A patch of protein surface that mixes acidic and basic side chains beside an exposed strand poses an awkward chemical problem. Water already satisfies those charges and backbone groups, so a binder has to repay each one it covers. Here such a site lay on a phage tail fibre protein N-terminal domain-containing protein, and its partner was a 92-residue minibinder. All structures and binding effects came from calculation, with none from experiment.

The target sequence: MASTTTITKLSKNKILKARAGIKALPAVTQMAFGNGADGTPSENDNTLKNELLRKDLSSIEQVTDTNFRYICTLSREELANTAINEMALCDAEGDLVMIRTCSDKNKDDDEEMTFAFDDIF

The starting binder: MDKIIKELLDFAADGTERYLRIDGKRIVWRSPRENKKGELYMYFQDIDGLTKEERDELYKAVEKKIKDKKVLKKLKKALENDKEKEIYIKVQ

Folding the sequences together gives this model.
């Protein structure tokens, strides 16, 4: 399965509300991981198919004026012996901002894995 | 091509990185990178402090995941050099 990332419609709506002055845009604070991917993500999706773990971001990097990179590292024991194939950025309200599905990333218990989302305008 | 090698190429496509822990030391297992000719190489970084025993352990950890014997033979030969800070192994 090719790696495919999509921005949720809910996230787009929150951005538009913030630009219109209706409600402040919540910060992106966490990354979620799962093993239930069954196809490419839809912008209408608001959950992973089978979320197994949600974890605070390790770092946020400004790559360019219009590209921010969100990084989360899983320790050896986190999702050990798990085939990770879906992940998402989560905002401070717990909503998914963008969702990625990919081929199984088989994580053993002797590995750390670092995942990145680029949020690009 | 070994299925695990294909998985590593998918890691490269979305920027996912893998790290092994060998006796408490963190070893970077870089996703495969393509050279100008379209040839793919995978990398291991931060290996210059490993003892012979730790290098053998690294080989075994990779052997658990990669079944392509040609790739494993290249890795074993590359790990014989205890001065390298990083090694790269052609996978395609």
């Amino acid at each position: 399965m090719a790696s495919t990332t999509t921005i949720t419609k809910l996230s787009k709506n929150k951005i538009l509300k913030a630009r219109a002055g209706i409600k402040a845009l919540p910060a992106v604070t966490q990354m979620a991981f799962g093993n239930g991917a069954d196809g490419t993500p839809s912008e209408n999706d608001n959950t992973l198919k089978n979320e197994l773990l949600r974890k605070d971001l390790s770092s946020i990097e400004q790559v360019t004026d219009t590209n921010f990179r969100y990084i989360c590292t899983l320790s050896r024991e986190e999702l050990a012996n798990t085939a990770i194939n879906e992940m998402a950025l989560c905002d401070a309200e717990g909503d998914l901002v963008m969702i990625r599905t990919c081929s199984d990333k088989n994580k053993d218990d002797d590995e750390e894995m670092t995942f990145a989302f680029d949020d690009i305008f | 091509m070994d299925k695990i090698i294909k998985e590593l190429l998918d890691f490269a496509a979305d920027g996912t990185e893998r790290y092994l822990r060998i006796d408490g030391k963190r070893i970077v297992w870089r996703s495969p990178r393509e050279n100008k000719k379209g040839e793919l190489y995978m990398y291991f970084q931060d290996i210059d402090g490993l003892t012979k025993e730790e290098r053998d352990e690294l080989y075994k950890a990779v052997e658990k995941k990669i079944k392509d014997k040609k790739v494993l033979k290249k890795l074993k030969k590359a790990l014989e050099n205890d001065k390298e800070k990083e090694i790269y192994i052609k996978v395609q």

In the starting model, the binder's first strand, from Glu17 to Arg21, paired backbone to backbone with target Thr114, Glu112 and Asp110. Its first helix lay against target Lys105 and Asn106, while its second offered lysines to the acidic cluster of target Asp108, Asp110 and Glu111. This design was the first to serve as the current lead.

## Mutant 1

The binder received Glu7→Lys, Arg21→Ile and Lys65→Arg, and predicted binding was much stronger. On the pairing strand, Ile21 gave up the arginine's salt bridge to target Glu112 but kept the backbone hydrogen bond to Asp110, and its packing spread from target Arg76 to Asp110, Glu111 and Glu112. Charged side chains have hydrocarbon stems, which a compact, branched residue may cover well.

In the second helix, Arg65 kept the salt bridges to the acidic cluster. In the first, position 7 lost its hydrogen bond to target Asn106, Asp10 let go of target Ser103, and the Phe11 backbone gained a bond to target Lys105. No change could be credited alone, and all three were carried forward.

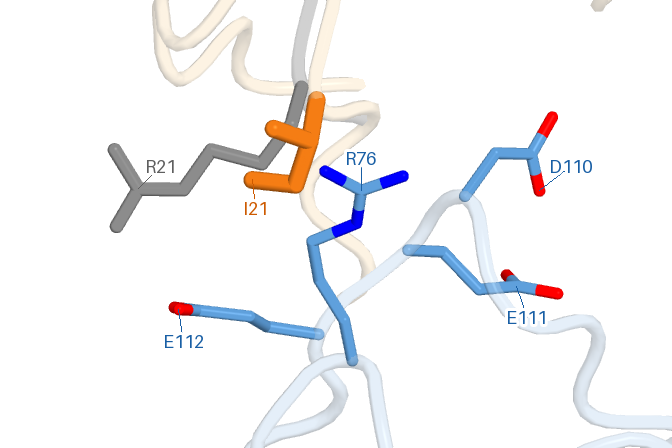
Arg21→Ile beside target Arg76, Asp110, Glu111 and Glu112, with the old side chain gray, the new one orange and the target's residues blue. Only one of the repeated predictions is pictured each time, with dashes for its possible hydrogen bonds; only those that persist from model to model count as bonds in the text.

## Mutant 2

With Arg18→Tyr, Arg26→Pro and Lys64→Arg, predicted affinity fell sharply. In the current lead, strand residues Arg18 and Arg26 formed salt bridges to target Glu111 and Glu112 respectively, and Lys64 to target Asp108 and Asp110. The mutant could not be placed reliably on the target. Losing positive charge opposite these acids was a plausible cause, as was putting proline, which lacks a backbone NH, into the second strand.

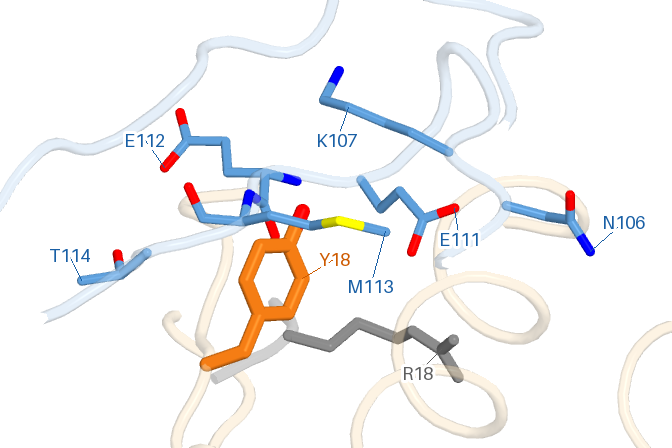
Arg18→Tyr, overlaid on the earlier design's pose, near target Asn106, Glu111 and Met113.

## Mutant 3

Asp14→Glu, Thr16→Ile and Tyr19→Phe together were expected to hurt badly. Asp14, in the first helix, had hydrogen-bonded to target Ser3 and paired with target Arg100 and Lys105. Loop residue Thr16 had hydrogen-bonded to that lysine, and Tyr19 had rested against target Glu112. No dependable complex emerged, but a longer acid and a bulkier loop residue may have disturbed the fit around the lysine.

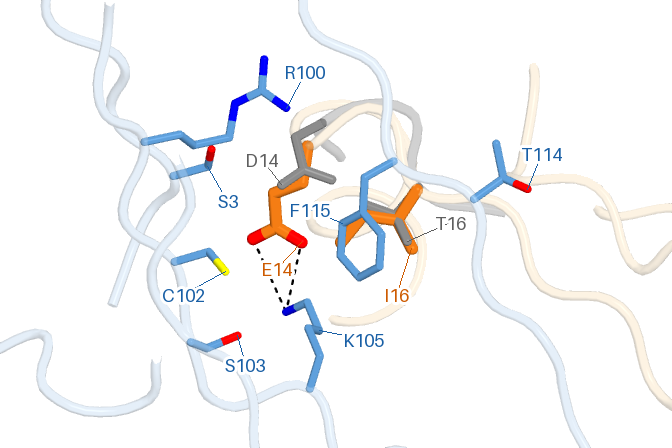
Asp14→Glu and Thr16→Ile with target Ser3, Arg100, Lys105 and Phe115.

## Mutant 4

Predicted binding was far weaker after Ile21→Arg, Arg65→Lys and Asp82→Ser. The first two restored starting residues at the interface, while Asp82 sat in a loop with no lasting target contact. The binding geometry became uncertain. The result suggested that Ile21, Arg65 or both had mattered in mutant 1, although an effect of Ser82 could not be excluded.

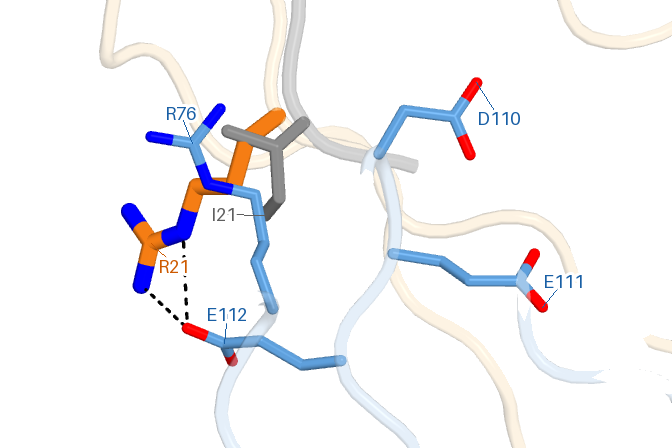
Ile21→Arg among target Arg76, Asp110, Glu111 and Glu112.

## Mutant 5

Next came Asp14→Glu, Thr16→Ser and Lys74→Ser, which were expected to reduce affinity greatly. Lys74, in the third helix, had not engaged the target, whereas Thr16 had nestled against target Lys105 and Phe115. Serine kept the hydroxyl but lacked the methyl, and Glu14 kept the charge but moved it outward. With no trustworthy model, this only hinted that shape mattered here as well as polarity.

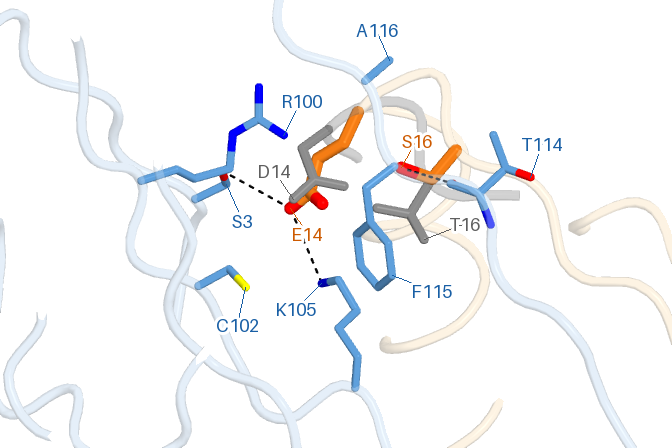
Asp14→Glu and Thr16→Ser near target Ser3, Arg100, Lys105 and Phe115.

## Mutant 6

Thr16→Met, Ile21→Tyr and Lys64→Tyr sent predicted affinity steeply down. Larger side chains replaced the threonine beside target Phe115 and the isoleucine beside target Arg76, and the second helix lost a charge that had paired with target Asp108 and Asp110. Crowding or lost attraction could have been responsible, but the mutant's placement was too uncertain to tell.

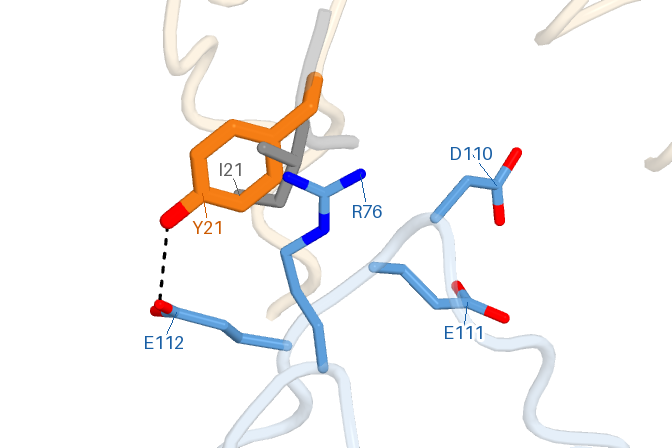
Ile21→Tyr beside target Arg76, Asp110, Glu111 and Glu112.

## Mutant 7

Combining Phe11→Met, Asp14→Pro and Thr16→Lys made predicted binding much weaker. Phe11, in the first helix, had lain against target Lys105 and Met113. No clear bound arrangement remained. Proline removed the acid serving target Arg100 and Lys105 and may have distorted the helix, while Lys16 probably brought a like charge to that basic corner.

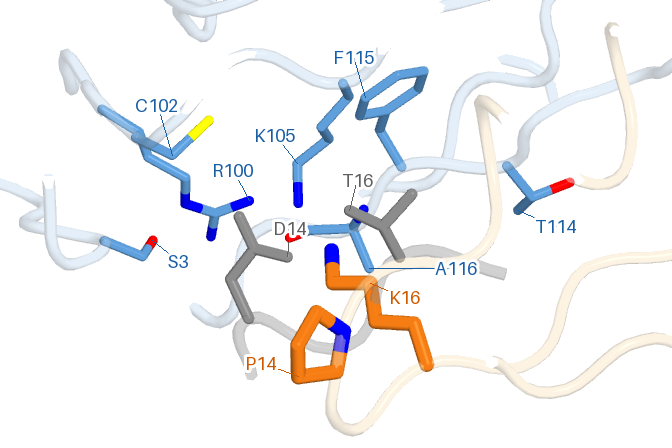
Asp14→Pro and Thr16→Lys, superimposed on the earlier design's pose, with target Arg100, Lys105 and Phe115.

## Mutant 8

A large fall in predicted affinity followed Phe11→Gln, Glu17→Ile and Arg26→Met. Glu17 had bonded to target Thr114 through its backbone, which isoleucine could in principle also do. Suspicion therefore fell more on the loss of the ring against target Met113, or of the Arg26 salt bridge to target Glu112, though there was no reliable structure to check.

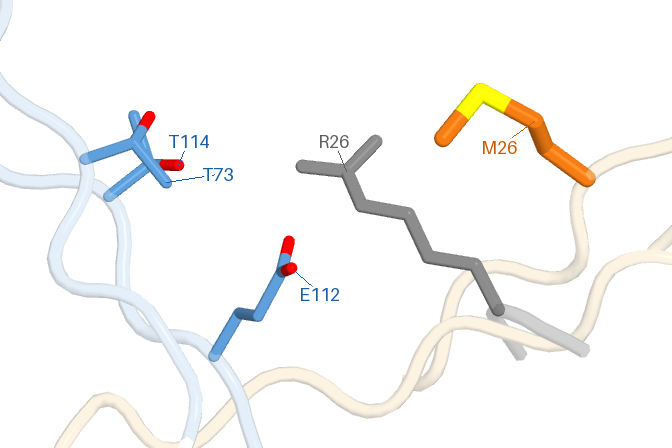
Arg26→Met, laid onto the earlier design's pose, near target Thr73, Glu112 and Thr114.

## Mutant 9

Phe11→Glu, Asp14→Val and Glu17→Asn were expected to hurt severely. An acid at binder position 11 might have suited nearby target Lys105, but valine could reproduce neither the salt bridges of Asp14 nor its hydrogen bond to target Ser3. The complex was left unresolved, so neither Glu11 nor the strand change could be judged separately.

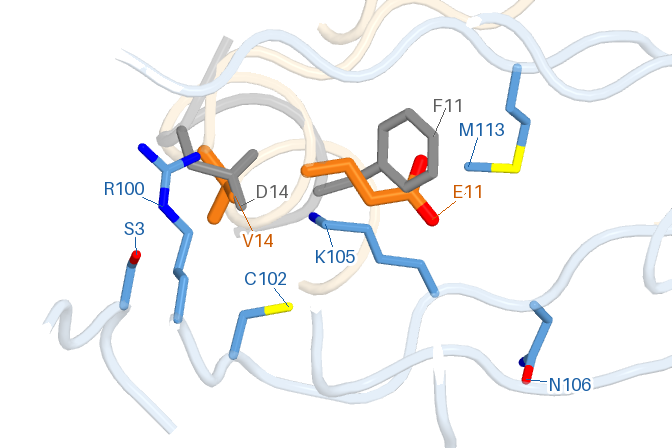
Asp14→Val and Phe11→Glu with target Ser3, Arg100, Lys105 and Met113.

## Mutant 10

Tyr19→Phe, Lys64→Leu and Arg65→Lys gave far weaker predicted binding. The strand residue over target Glu112 lost only a hydroxyl, while the second helix lost one positive charge and had the other shortened opposite the target's acidic cluster. A poorer hold on that cluster was a reasonable guess, unconfirmed by any convincing model.

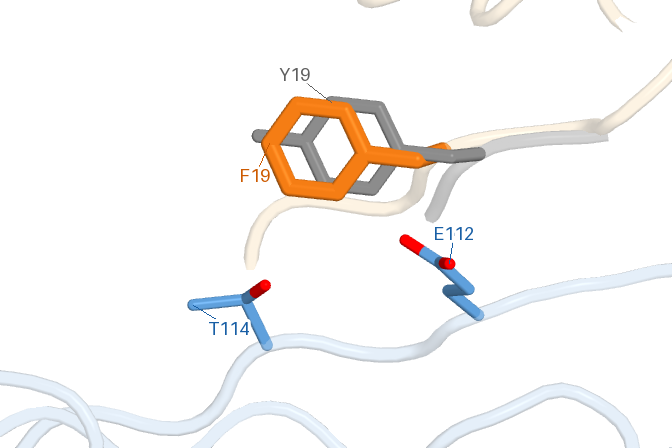
Tyr19→Phe beside target Glu112 and Thr114.

## Mutant 11

Predicted affinity dropped heavily with Glu17→Asp, Leu20→Phe and Ile21→Met. All lay on the pairing strand, where Leu20 had only grazed target Asp110 and Glu111. Aspartate generally favors strands less than glutamate does, and methionine lacks isoleucine's branching, so the strand may have become less well formed. The calculation settled on no definite binding mode.

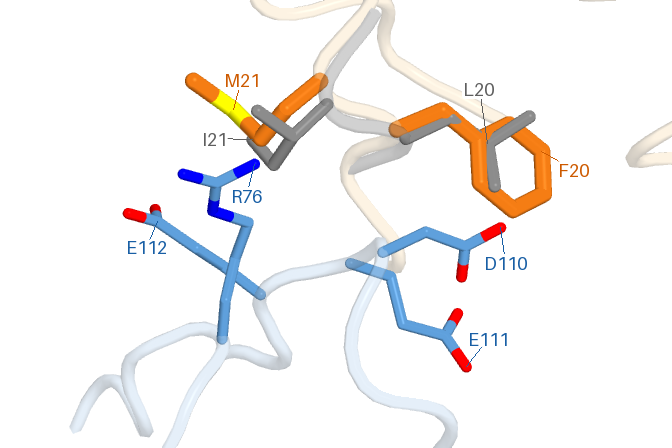
Ile21→Met and Leu20→Phe near target Arg76, Asp110, Glu111 and Glu112.

## Mutant 12

The set of Phe11→Met, Thr16→Ser and Glu17→Tyr was expected to reduce affinity by a wide margin. Binder Phe11 and Thr16 had both leaned on target Lys105, with target Met113 and Phe115 alongside. Trading a ring for a flexible chain and removing a methyl may have loosened that packing, although the new contacts, including those of Tyr17, could not be established.

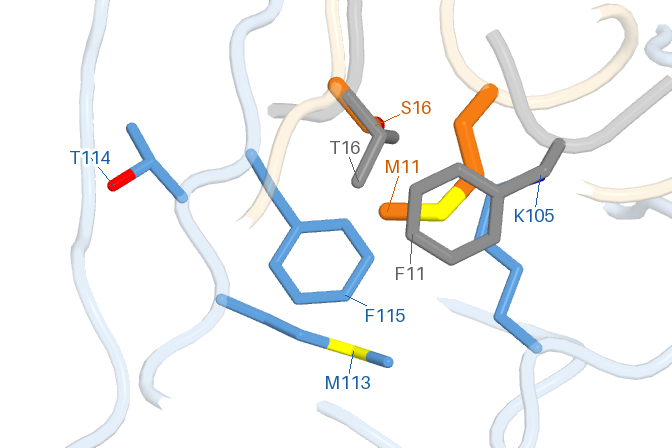
Thr16→Ser and Phe11→Met with target Lys105, Met113 and Phe115.

## Mutant 13

After Phe11→Val, Ile21→Arg and Gln92→Arg, predicted binding was much weaker. Gln92, at the binder's end, had no regular target partner, and valine offered less surface than Phe11 to target Lys105 and Met113. No secure placement was found. The result again fitted a preference for isoleucine beside target Arg76, without isolating it, and mutant 1 remained the current lead.

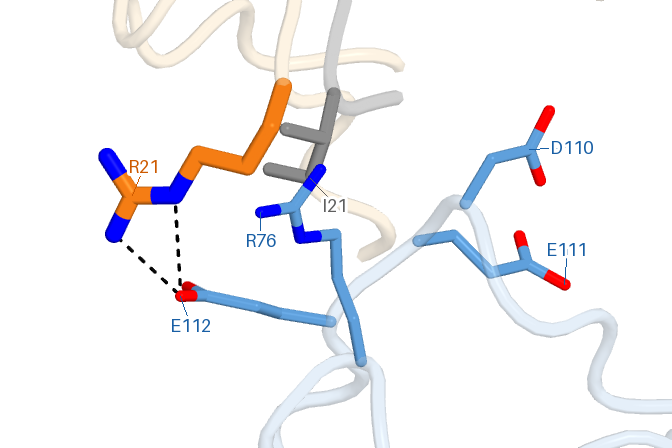
Ile21→Arg next to target Arg76, Asp110, Glu111 and Glu112.

## Mutant 14

With Lys7→Glu, Tyr43→Ile and Ile66→Ala, predicted affinity rose. Restored to the first helix, Glu7 hydrogen-bonded to both the side chain and the backbone of target Asn106, where lysine had found no steady partner. A carboxylate can accept hydrogen bonds from amides, which made this the likeliest explanation, even though binder Phe11 and Thr16 lost their bonds to target Lys105.

Positions 43, in the third strand, and 66, in a loop, had no persistent target contact before or after, but could have acted through the fold. All three changes entered the current lead.

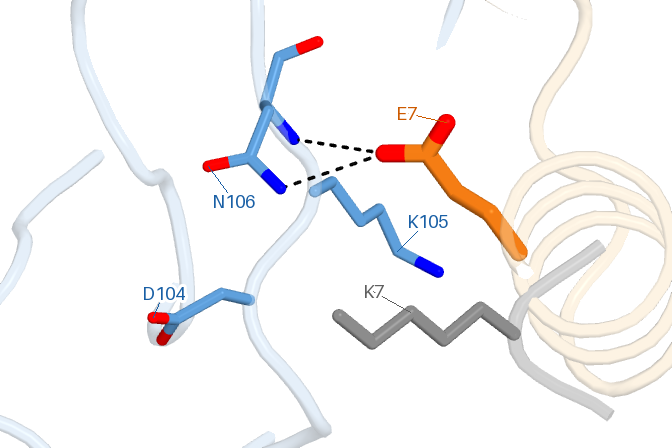
Lys7→Glu beside target Asp104, Lys105 and Asn106.

## Mutant 15

Phe11→Ser, Tyr19→His and Tyr88→Arg were expected to hurt. Ser11 lost the packing against target Lys105 and Met113 and supplied nothing in exchange. His19 kept the backbone bond to target Glu112 but no longer rested on it, and position 88, in the fourth strand, stayed out of the interface.

Binder Lys3 and Lys6 picked up contacts with target Asp108 and Asp104, but Glu7 lost its bond to the target Asn106 backbone and approached the like charge of Asp108. The first helix may have settled less favorably.

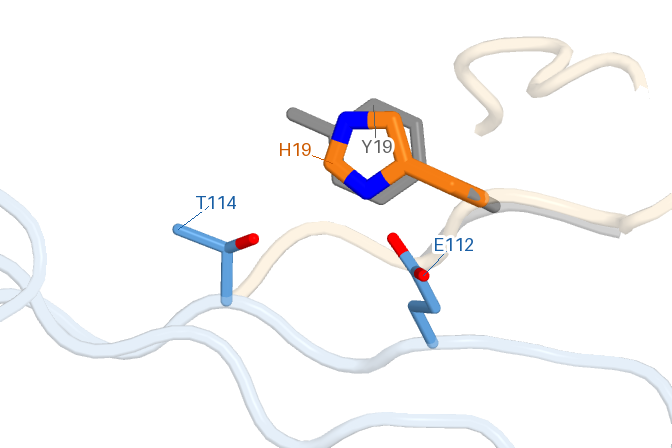
Tyr19→His with target Glu112 and Thr114.

## Mutant 16

Phe11→Asp, Tyr19→Lys and Pro32→Ala were expected to enhance affinity. Asp11 replaced the ring's packing with a salt bridge to target Lys105. Lys19, like the histidine before it, kept only the backbone bond to target Glu112, and position 32, in the second strand, remained without a target partner.

Elsewhere, binder Glu7 packed against target Asn106 and Arg18 against target Met113, while Arg65 exchanged its salt bridge with target Asp110 for a bond to the Asn106 backbone. The contrast with serine suggested that a well-placed charge could compensate for the ring, though the accompanying changes may have contributed. This mutant became the current lead.

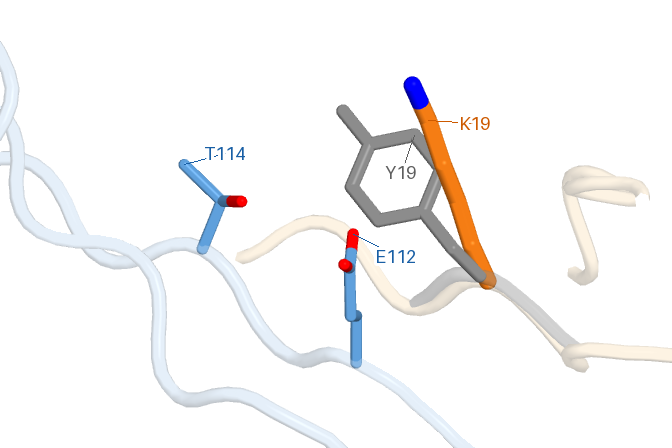
Tyr19→Lys near target Glu112 and Thr114.

## Mutant 17

Predicted affinity fell steeply with Glu7→Ala, Lys64→Gln and Arg65→Val. None of the new side chains held on to the target. Gone were the hydrogen bonds from Glu7 and Arg65 to target Asn106, and the second helix's salt bridges to target Asp108, Asp110 and Glu111. A new backbone bond from binder Asp10 to target Lys105 was apparently small compensation.

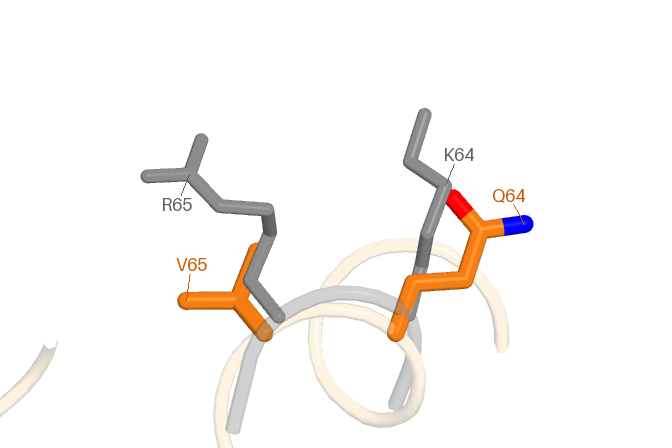
Arg65→Val and Lys64→Gln, with the old binder laid onto the new pose and no target residue near enough to draw.

## Mutant 18

Asp11→Ile, Lys19→Leu and Ile21→Lys left predicted binding far weaker. Isoleucine could not continue the salt bridge from position 11 to target Lys105, and Lys21 put a flexible positive chain where Ile21 had packed against target Arg76. Leu19 could in principle have kept its backbone pairing. These remained inferences, since the mutant had no well-defined position on the target.

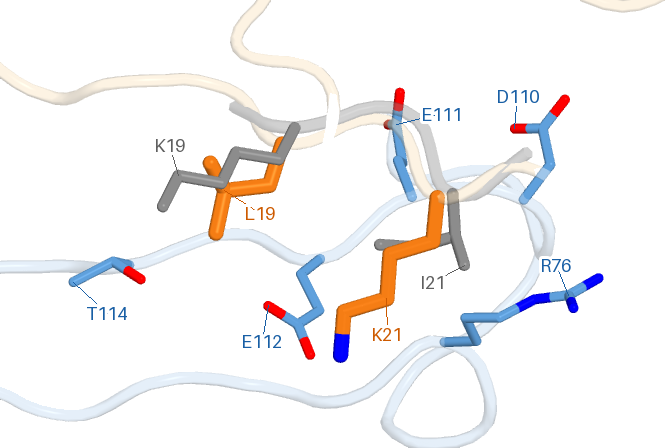
Ile21→Lys and Lys19→Leu, overlaid on the earlier design's pose, with target Arg76, Asp110, Glu112 and Thr114.

## Mutant 19

Asp11→Arg, Ala61→Leu and Arg65→Lys were expected to reduce affinity greatly. Arg11 merely brushed target Lys105, offering a like charge in place of a salt bridge. In the second helix, Leu61 gained packing against target Asp110, and Lys65 paired with the acidic cluster but lacked arginine's bond to the target Asn106 backbone. Binder Glu7 also lost part of its grip on that asparagine. The losses around target Lys105 and Asn106 seemed to outweigh the gains.

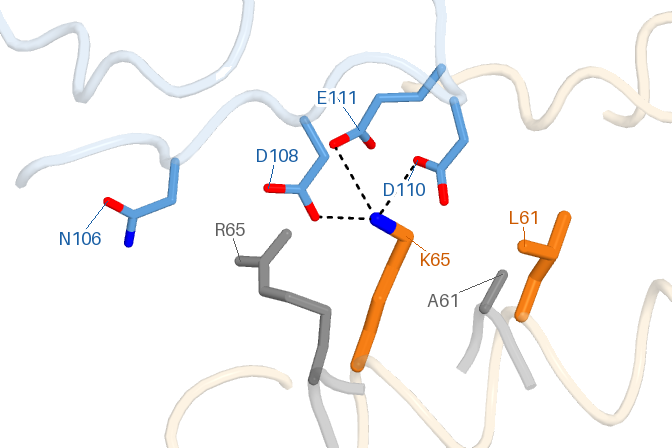
Arg65→Lys and Ala61→Leu beside target Asn106, Asp108, Asp110 and Glu111.

## What the predictions favored

The best design was mutant 16, with a confidently modelled interface and much stronger predicted binding than the start. It carried Phe11→Asp, Tyr19→Lys, Arg21→Ile, Pro32→Ala, Tyr43→Ile, Lys65→Arg and Ile66→Ala.

Its sequence: MDKIIKELLDDAADGTERKLIIDGKRIVWRSARENKKGELYMIFQDIDGLTKEERDELYKAVEKRAKDKKVLKKLKKALENDKEKEIYIKVQ

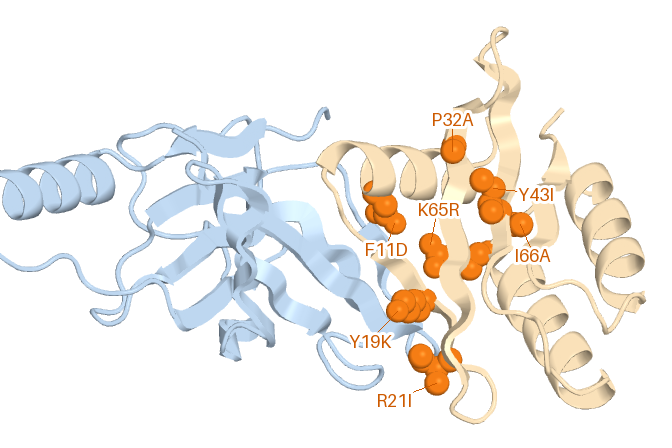
The whole final complex, with the target pale blue, the binder pale orange and the side chains that differ from the start as orange spheres.

Because changes always came in groups, the preferences at single positions were inferred. The predictions favored a binder strand paired through positions 17, 19 and 21 with target Thr114, Glu112 and Asp110, with a compact, branched hydrophobic residue at 21. An aromatic ring at 19 was dispensable.

Around that strand, they favored matching each charged patch separately. On one side, the short acids Asp11 and Asp14 met target Lys105, Glu7 hydrogen-bonded to target Asn106, and Thr16 fitted against target Phe115. On the other, binder Arg18, Arg26, Lys64 and Arg65 met the target's acids, with arginine at 65 also reaching the Asn106 backbone.

The predictions disfavored mutants that removed those positive charges, put arginine at 11 opposite target Lys105, or placed proline in a contacting helix or strand. Every mutant that replaced binder Asp14, Thr16, Ile21 or Arg65, even with a close chemical relative, had much weaker predicted binding.